The target is inositol monophosphatase from Pseudomonadota: MFIAQRKGDASCNGVGLNASAKTELKAAVVGSAISPLAQVSQEQQDEALSLIRSVARSVFVVRPMAAASLQLAYVSAGRLDAYADVGQDAVDWFAGALLVREASGLVTDLRGGEVGWTGDGILAGGGAIQPALWAAITTN

The starting antibody Fv, numbered sequentially along each chain, is: VH: QVQLVQSGAEVKKPGASVKVSCKASGYTSRLSDFHWVRQAPGQGLEWMGRIYRNNTYIKYAPRLQDRVTMTRDTSTSTVYMELSSLRSEDTAVYYCARSKLALIDYWGQGTTVTVSS VL: DVVMTQSPLSLPVTLGQPASISCKSSQSDVLSNGKTFLNWFQQRPGQSPRRLIYWVEERDSGVPDRFSGSGSGTDFTLKISRVEAEDVGVYYCMQSGHGLDTFGQGTRLEIK

Co-folded model of the target and the binder:
Amino acid sequence: MFIAQRKGDASCNGVGLNASAKTELKAAVVGSAISPLAQVSQEQQDEALSLIRSVARSVFVVRPMAAASLQLAYVSAGRLDAYADVGQDAVDWFAGALLVREASGLVTDLRGGEVGWTGDGILAGGGAIQPALWAAITTN
Amino acid sequence: QVQLVQSGAEVKKPGASVKVSCKASGYTSRLSDFHWVRQAPGQGLEWMGRIYRNNTYIKYAPRLQDRVTMTRDTSTSTVYMELSSLRSEDTAVYYCARSKLALIDYWGQGTTVTVSS
Amino acid sequence: DVVMTQSPLSLPVTLGQPASISCKSSQSDVLSNGKTFLNWFQQRPGQSPRRLIYWVEERDSGVPDRFSGSGSGTDFTLKISRVEAEDVGVYYCMQSGHGLDTFGQGTRLEIK
């Protein structure tokens, strides 16, 4: 059962929060996103599904959920171990990326670079999980 | 297995353009990127750029960005590199390469482009 | 913008002896997640390049264990513990961690 509390509002910042300290990728709960075909092309949805398949091969479970900002807040609080998204909504990610970094988490795009306007997605997570997940999806 | 099959050798005159194709066969993730790398005779490898998955974002090497164009036709699993305003120093073998996200793992057989008058 | 400098550029080696190839980056290759996109490729005469090592030290599938990679920051090394005849070719390092991909100049390994 999903218990949806409104955690991750403006009071949920990196001060007093810590990203996941989990080290084992096979135990990780990872968020992602799948937009409905009413909002994105089939090709864009296929890209999201490809990312989810790669993540799912390496982690305990993938839980695609609602807004990216909420999932990134959960990463900063240690409620999700990581968040991975292939989309191009960098504006929606910047605040969440800051929260994760302030919580001692790591944030890159899917190619190990900085999240920005390039359309390279986002990978945010705890200090051990993020690089392990990134390595897994680049080799799967 | 992924295989990258490139178009055949080309001979061009200075000032012309060349367009090299690279067809991916076998399983290729929608997260695959494609790179172009060239090698002049007796010289090392020079990265020319990469084209992302189905996104339109393309990154070119700064030295070449004014003359190189890369495109992707997802319906045929083919990527293209076009180099314009050819010079004799553009004589090289042109390779395509695949990476999953950023980690190159497969190379095409190469396409020889000769620029001579 | 990132320059990758290999040394030596020519490396004659006696069969069965070790070989060592240096690769230096003009900027740190460590990504913000602590990983380093530093790869090594081998190009045998007349062939396309093939990957030997990725992420500084990880051997690719089918690569013999006599090949090893090491390094951190800006300084990286490829070692061959015992050179064999099939190892003849050119070795390239490559970095991918700064938005652009850059190869080193290559090191030609030859049997003397």
């Amino acid at each position: 059962m999903f218990i949806a509390q409104r955690k991750g509002d403006a009071s949920c910042n990196g001060v007093g929060l810590n990203a996941s300290a989990k080290t084992e990728l096979k135990a990780a709960v990872v968020g992602s996103a799948i937009s409905p075909l009413a909002q994105v092309s089939q090709e864009q949805q296929d890209e999201a599904l490809s990312l989810i398949r790669s993540v799912a091969r390496s982690v305990f479970v993938v839980r695609p959920m609602a807004a990216a900002s909420l999932q990134l807040a959960y990463v900063s609080a240690g409620r999700l171990d990581a968040y991975a998204d292939v989309g191009q909504d960098a504006v929606d990610w910047f605040a969440g990326a800051l929260l994760v970094r302030e919580a001692s988490g790591l944030v890159t795009d899917l190619r190990g670079g900085e999240v920005g306007w390039t359309g390279d997605g986002i990978l945010a997570g705890g200090g051990a999980i993020q690089p392990a997940l990134w390595a897994a999806i680049t080799t799967n | 297995q992924v295989q990258l099959v490139q178009s055949g050798a080309e001979v061009k005159k200075p000032g012309a353009s060349v367009k090299v194709s690279c067809k991916a066969s076998g399983y290729t993730s929608r997260l695959s990127d494609f790179h172009w790398v060239r090698q002049a005779p007796g010289q090392g490898l020079e990265w020319m750029g990469r084209i992302y998955r189905n996104n339109t974002y393309i990154k070119y090497a700064p030295r070449l960005q004014d003359r190189v164009t890369m495109t992707r036709d997802t319906s045929t699993s083919t990527v293209y590199m076009e180099l314009s305003s050819l010079r004799s120093e553009d004589t090289a073998v042109y390779y395509c390469a695949r990476s999953k996200l950023a980690l190159i793992d497969y190379w095409g057989q190469g396409t020889t482009v000769t620029v001579s008058s | 913008d990132v320059v990758m400098t290999q040394s030596p550029l020519s490396l004659p080696v006696t069969l069965g002896q070790p070989a060592s190839i240096s690769c230096k980056s003009s900027q740190s290759d460590v990504l913000s997640n602590g990983k380093t996109f530093l790869n090594w490729f081998q190009q045998r005469p007349g062939q396309s390049p093939r990957r030997l090592i990725y992420w500084v030290e990880e051997r690719d599938s089918g690569v013999p264990d006599r090949f090893s990679g090491s390094g951190s920051g800006t300084d990286f090394t490829l070692k061959i513990s015992r050179v064999e005849a099939e190892d003849v070719g050119v070795y390239y390092c490559m970095q991918s961690g700064h938005g652009l991909d850059t190869f080193g100049q290559g090191t030609r390994l030859e049997i003397k």

All structures and binding outcomes here are computed predictions, with no experimental measurements behind them.

## Mutant 1: VH Y52W

Problem: If we swap in VH Y52W, does the binder hold onto the target any differently?

Solution: Not really; predicted binding is about the same. In CDR-H2, Y52 rests against target R111 and D120. Tryptophan also reaches target V86 and G119, but the broader contact brings no clear benefit, so the starting design remains the parent.

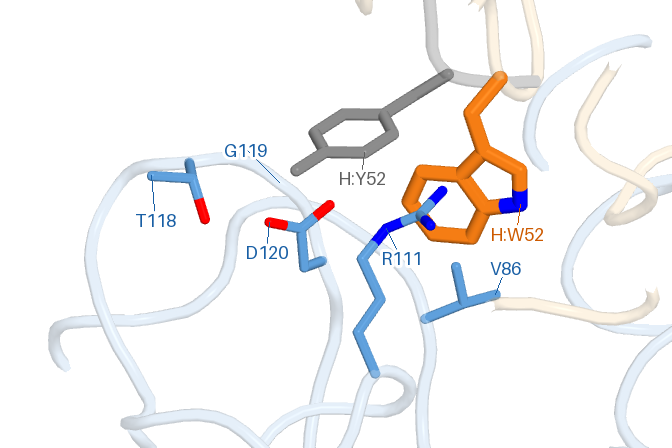
VH Y52W is shown with the old side chain gray, the new one orange, and target residues including V86, R111 and D120 blue. Each close-up shows one of several predicted models, with close polar atoms joined by dashes; some don't hold up in repeat predictions, and the text doesn't count them.

## Mutant 2: VH Y52F

Problem: Does VH Y52F tend to improve or spoil binding?

Solution: It is predicted to do neither. Without the hydroxyl, the ring makes no lasting contact with target R111, D120 or any other residue. This suggests that the tyrosine's contacts contribute little. The parent keeps Y52.

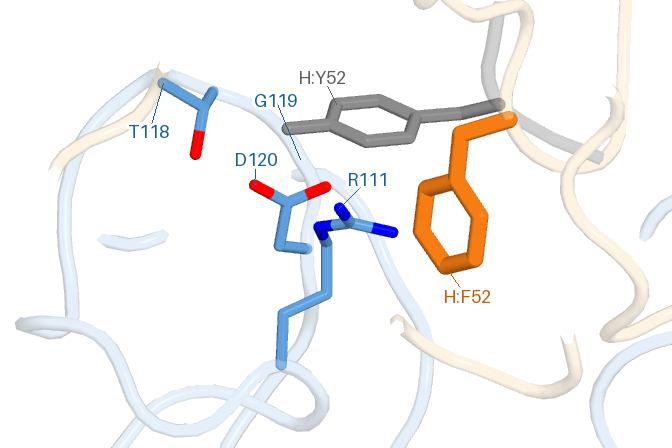
VH Y52F is shown beside target R111, G119 and D120.

## Mutant 3: VH L31Q

Problem: With VH L31Q, does the binder become less sticky toward the target?

Solution: Yes, far less sticky in the prediction. This CDR-H1 leucine lies against S50 and L51 on a target helix. A polar amide probably suits that patch poorly, although the mutant cannot be placed reliably enough to read its contacts. Leucine stays.

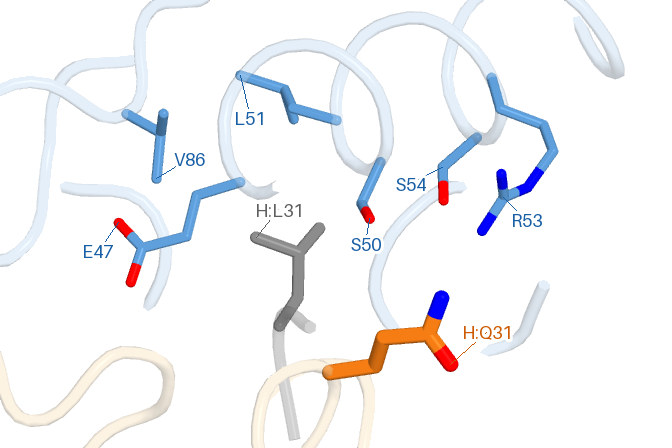
VH L31Q is laid onto the parent's pose near target E47, S50 and L51.

## Mutant 4: VL L31S

Problem: Would ordering VL L31S give me a better binder than the parent?

Solution: No, a worse binder is predicted. In CDR-L1, this leucine touches target G112 and W134. The mutant's placement is uncertain, but serine is plausibly too small and polar to cover the tryptophan ring. The change is dropped.

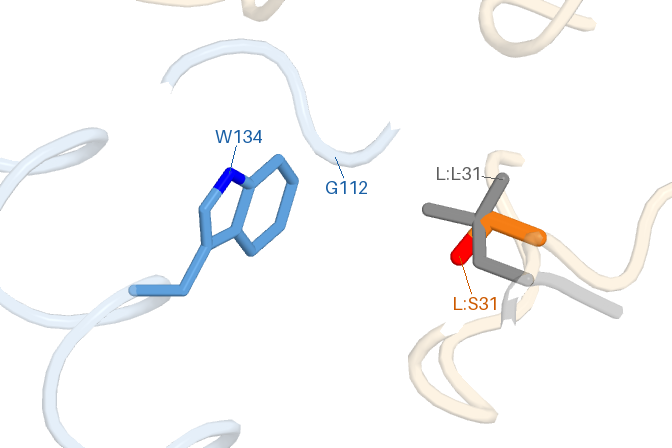
VL L31S is shown beside target G112 and W134.

## Mutant 5: VH L101K

Problem: Suppose VH L101K is introduced. What happens to binding?

Solution: It is expected to weaken greatly. L101 of CDR-H3 nestles among target L110, R111, I137 and T138. No dependable binding arrangement emerges for lysine, which would presumably bring a positive charge into a largely nonpolar site beside an arginine. The parent is unchanged.

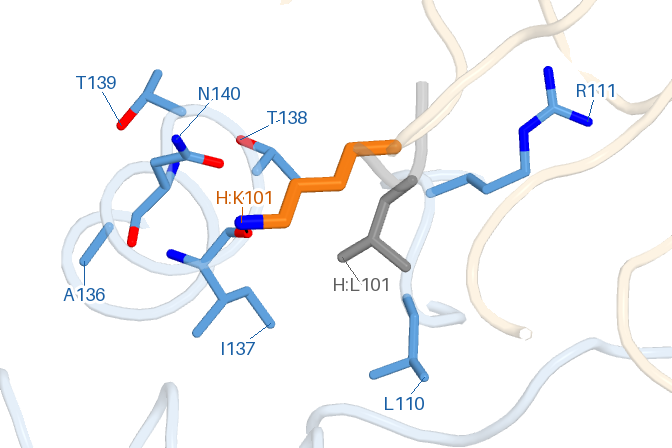
VH L101K is shown with target L110, R111, I137 and T138.

## Mutant 6: VH D33Q

Problem: Does VH D33Q make this binder stickier?

Solution: No, it is modelled as about equally sticky. The salt bridge from this CDR-H1 position to target R111 becomes a hydrogen bond, and VH R53 loses its bond to the backbone of target V86. A neutral polar partner seems sufficient for R111, but D33 stays.

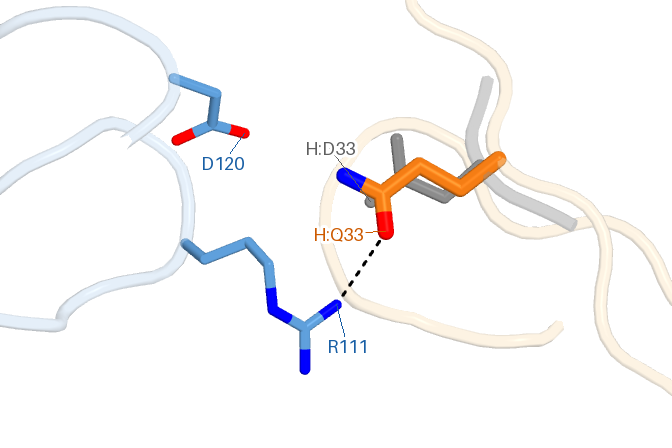
VH D33Q is shown beside target R111 and D120.

## Mutant 7: VH R30A

Problem: If we swap in VH R30A, does the binder's hold change?

Solution: Yes, it is predicted to hold on better. In CDR-H1, R30 lies along target D46, E47 and S50, forming a salt bridge with D46. Alanine gives up that bridge but still touches D46 and E47, and its backbone hydrogen-bonds to S50.

Elsewhere, VH L31 reaches target E47, and VH K100 bonds to the backbone of target I137. Removing the long side chain may let the loop settle closer to the helix. This mutant becomes the parent.

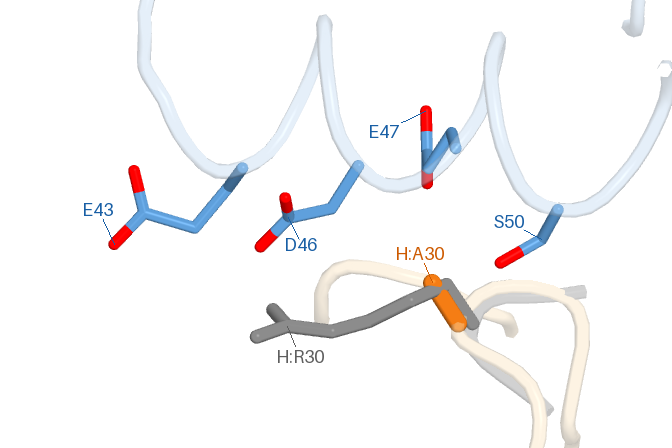
VH R30A is shown with target D46, E47 and S50.

## Mutant 8: VH L101V

Problem: Is VH L101V likely to improve or spoil binding?

Solution: It is predicted to spoil it. In the current parent, leucine contacts target L110, I137 and T138. Valine keeps L110 and T138 and adds packing and a backbone hydrogen bond with target R111, but misses I137. It may be too short to fill the site, and leucine is retained.

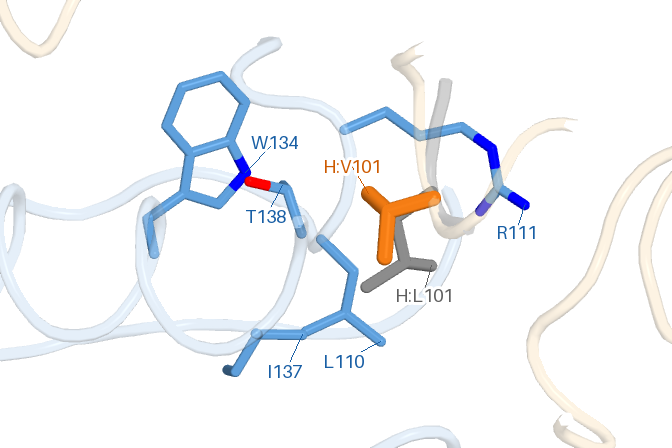
VH L101V is shown among target L110, R111, I137 and T138.

## Mutant 9: VH L101Y

Problem: With VH L101Y, does the binder become less sticky?

Solution: Yes, it is computed to be far less sticky. Tyrosine touches target L110 and T138 but loses I137. The salt bridge from VH R53 to target D120 also disappears, as do VL contacts with target Q130 and P131. The ring probably fits badly enough to shift both chains. Leucine again stays.

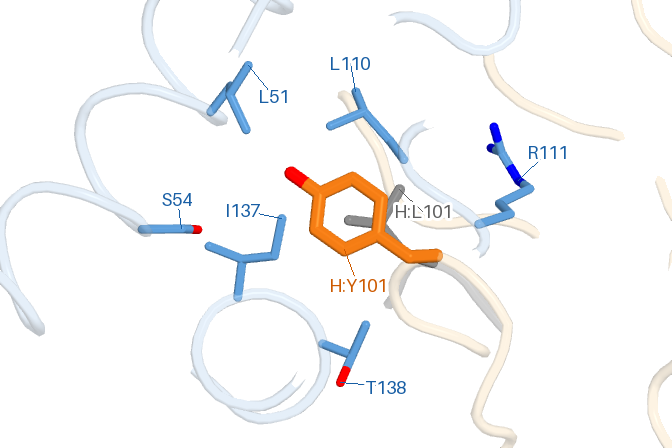
VH L101Y is shown with target L110, I137 and T138.

## Mutant 10: VL K35Y

Problem: Would ordering VL K35Y give me a better binder than I have now?

Solution: Yes, a better binder is predicted. The CDR-L1 lysine leans on target P131 and W134, and tyrosine extends that contact to A135. A flat ring likely covers this nonpolar helix face better than a flexible, charged chain.

VH K100 and L101 also gain hydrogen bonds to target N140 and R111, respectively, while VL N33 lets go of target T108 and Q130. The change joins VH R30A in the new parent.

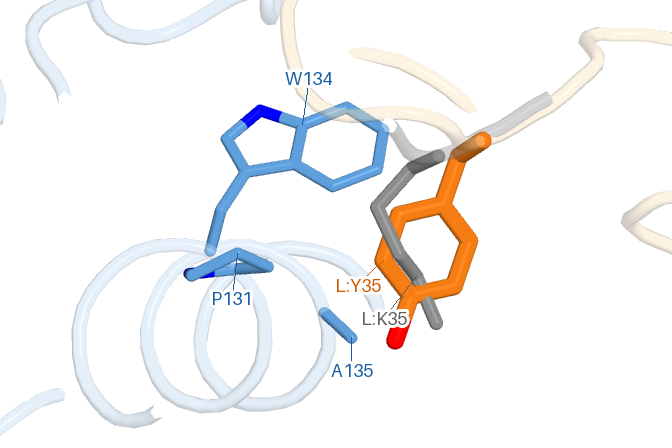
VL K35Y is shown against target P131, W134 and A135.

## Mutant 11: VL S32L

Problem: Suppose VL S32L is introduced. What happens to binding?

Solution: Little change is expected. S32 of CDR-L1 only grazes target T108 and G112. Leucine contacts target T108, G113 and E114, with a hydrogen bond between its backbone and that of G112. VH L101 loses target I137, however, which may offset the gain. Serine stays.

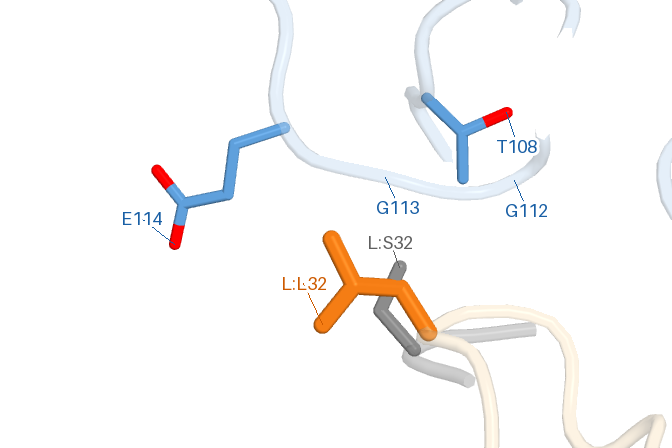
VL S32L is shown beside target T108, G112, G113 and E114.

## Mutant 12: VH L31K

Problem: Does VH L31K make this binder stickier?

Solution: No, it is predicted to be far less sticky. Lysine trades leucine's packing against target E47, S50 and L51 for a hydrogen bond to S54, and neighbouring VH A30 loses its grip on the helix. Together with the glutamine mutant, this points to a need for nonpolar packing here. The parent stands.

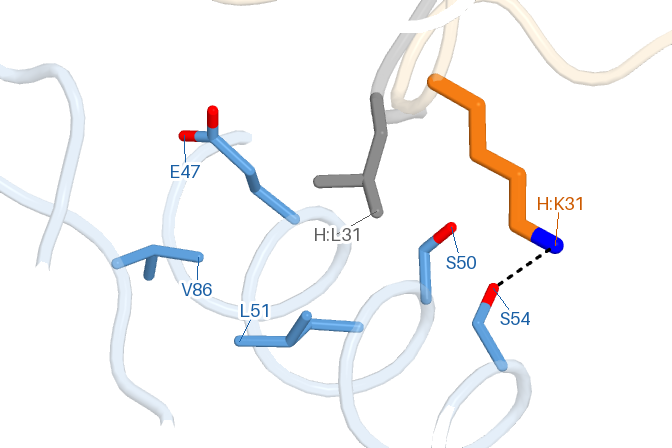
VH L31K is shown with target E47, S50, L51 and S54.

## Mutant 13: VH K100T

Problem: If we swap in VH K100T, does the binder hold on any differently?

Solution: Yes, its modelled hold weakens. K100 of CDR-H3 hydrogen-bonds to target S54 and N140 and to the backbones of I137 and N140. Threonine, apparently too short to reach these partners, simply rests on target T138. VH R53 also loses its salt bridge to target D120. Lysine is kept.

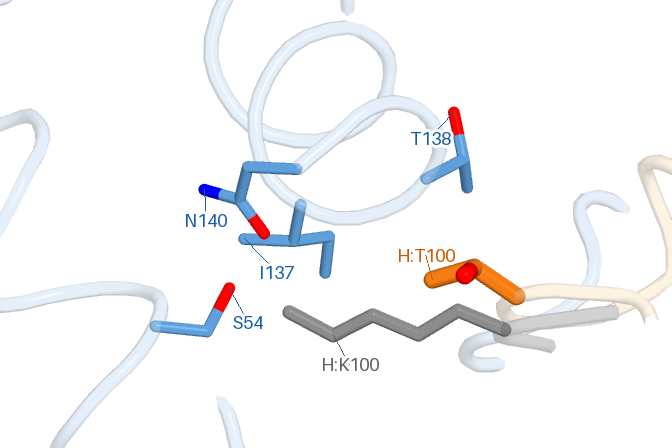
VH K100T is shown near target S54, I137, T138 and N140.

## Mutant 14: VL S32N

Problem: Does VL S32N tend to improve or spoil binding?

Solution: Neither, according to the prediction. Where serine makes only glancing contact, asparagine touches target G113 and forms the same backbone bond to target G112 as leucine does. Extra contact here seems to be worth little, and the parent keeps serine.

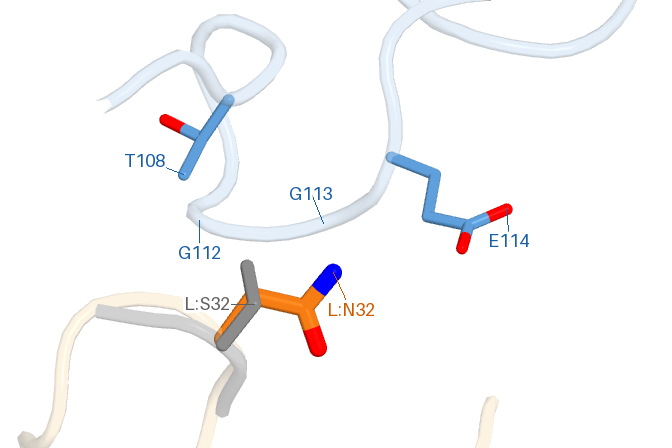
VL S32N is shown beside target T108, G112 and G113.

## Mutant 15: VH K100W

Problem: With VH K100W, does the binder become less sticky?

Solution: Yes, it is expected to be less sticky. Tryptophan keeps the bonds to the backbones of target I137 and N140 and lies against T138 and N140, but loses those to the S54 and N140 side chains. VH A30 also loses its bond to target S50. Added bulk apparently cannot replace lysine's polar network, and the change is dropped.

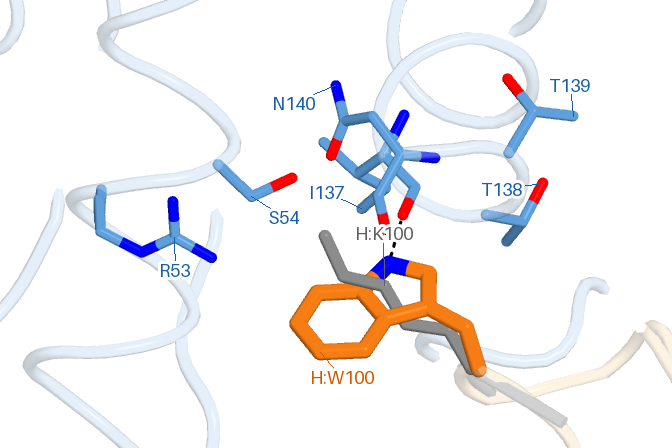
VH K100W is shown with target S54, I137, T138 and N140.

## Mutant 16: VL Y35F

Problem: Would ordering VL Y35F give me a better binder than the parent?

Solution: No, an equivalent binder is predicted. Phenylalanine covers target P131, W134 and A135 just as tyrosine does, suggesting that the ring matters more than the hydroxyl. Tyrosine is carried forward.

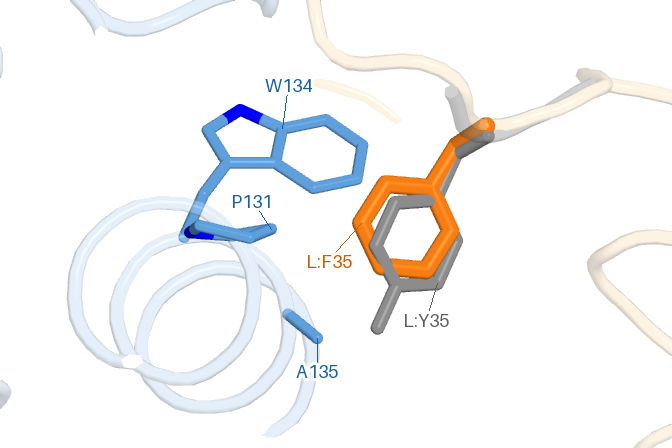
VL Y35F is shown against target P131, W134 and A135.

## Mutant 17: VL L31I

Problem: Suppose VL L31I is introduced. What happens to binding?

Solution: Predicted binding hardly changes. Isoleucine preserves leucine's contacts with target G112 and W134. Given the loss with serine, a nonpolar side chain of about this size seems to be what counts. The parent keeps leucine.

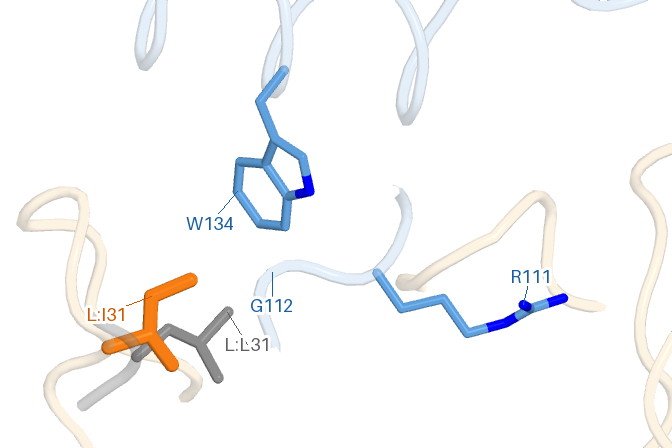
VL L31I is shown beside target G112 and W134.

## The final design

The best design carries VH R30A and VL K35Y and is predicted to bind far better than the start, with a confidently modelled interface: VH: QVQLVQSGAEVKKPGASVKVSCKASGYTSALSDFHWVRQAPGQGLEWMGRIYRNNTYIKYAPRLQDRVTMTRDTSTSTVYMELSSLRSEDTAVYYCARSKLALIDYWGQGTTVTVSS VL: DVVMTQSPLSLPVTLGQPASISCKSSQSDVLSNGYTFLNWFQQRPGQSPRRLIYWVEERDSGVPDRFSGSGSGTDFTLKISRVEAEDVGVYYCMQSGHGLDTFGQGTRLEIK

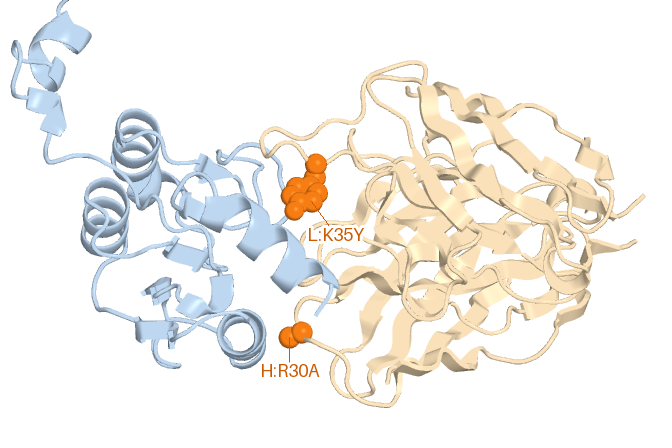
The final complex is shown with the target pale blue, the binder pale orange, and VH A30 and VL Y35 as orange spheres.

## What this target wants

The predictions favor leucine at two VH anchors: position 31, against target E47, S50 and L51, and position 101, among target L110, I137 and T138. They also favor lysine at VH 100, whose reach links target S54, I137 and N140. At VH 30, alanine does better than arginine despite the lost salt bridge.

Around target W134, they favor an aromatic ring at VL 35 and leucine or isoleucine at VL 31. VH 33, VH 52 and VL 32 tolerate the changes tried without clear gain, even when contacts increase.

For predicted affinity, avoid polar or charged side chains at the leucine anchors, a shorter or bulkier residue at VH 101, and trading the hydrogen bonds of VH K100 for packing.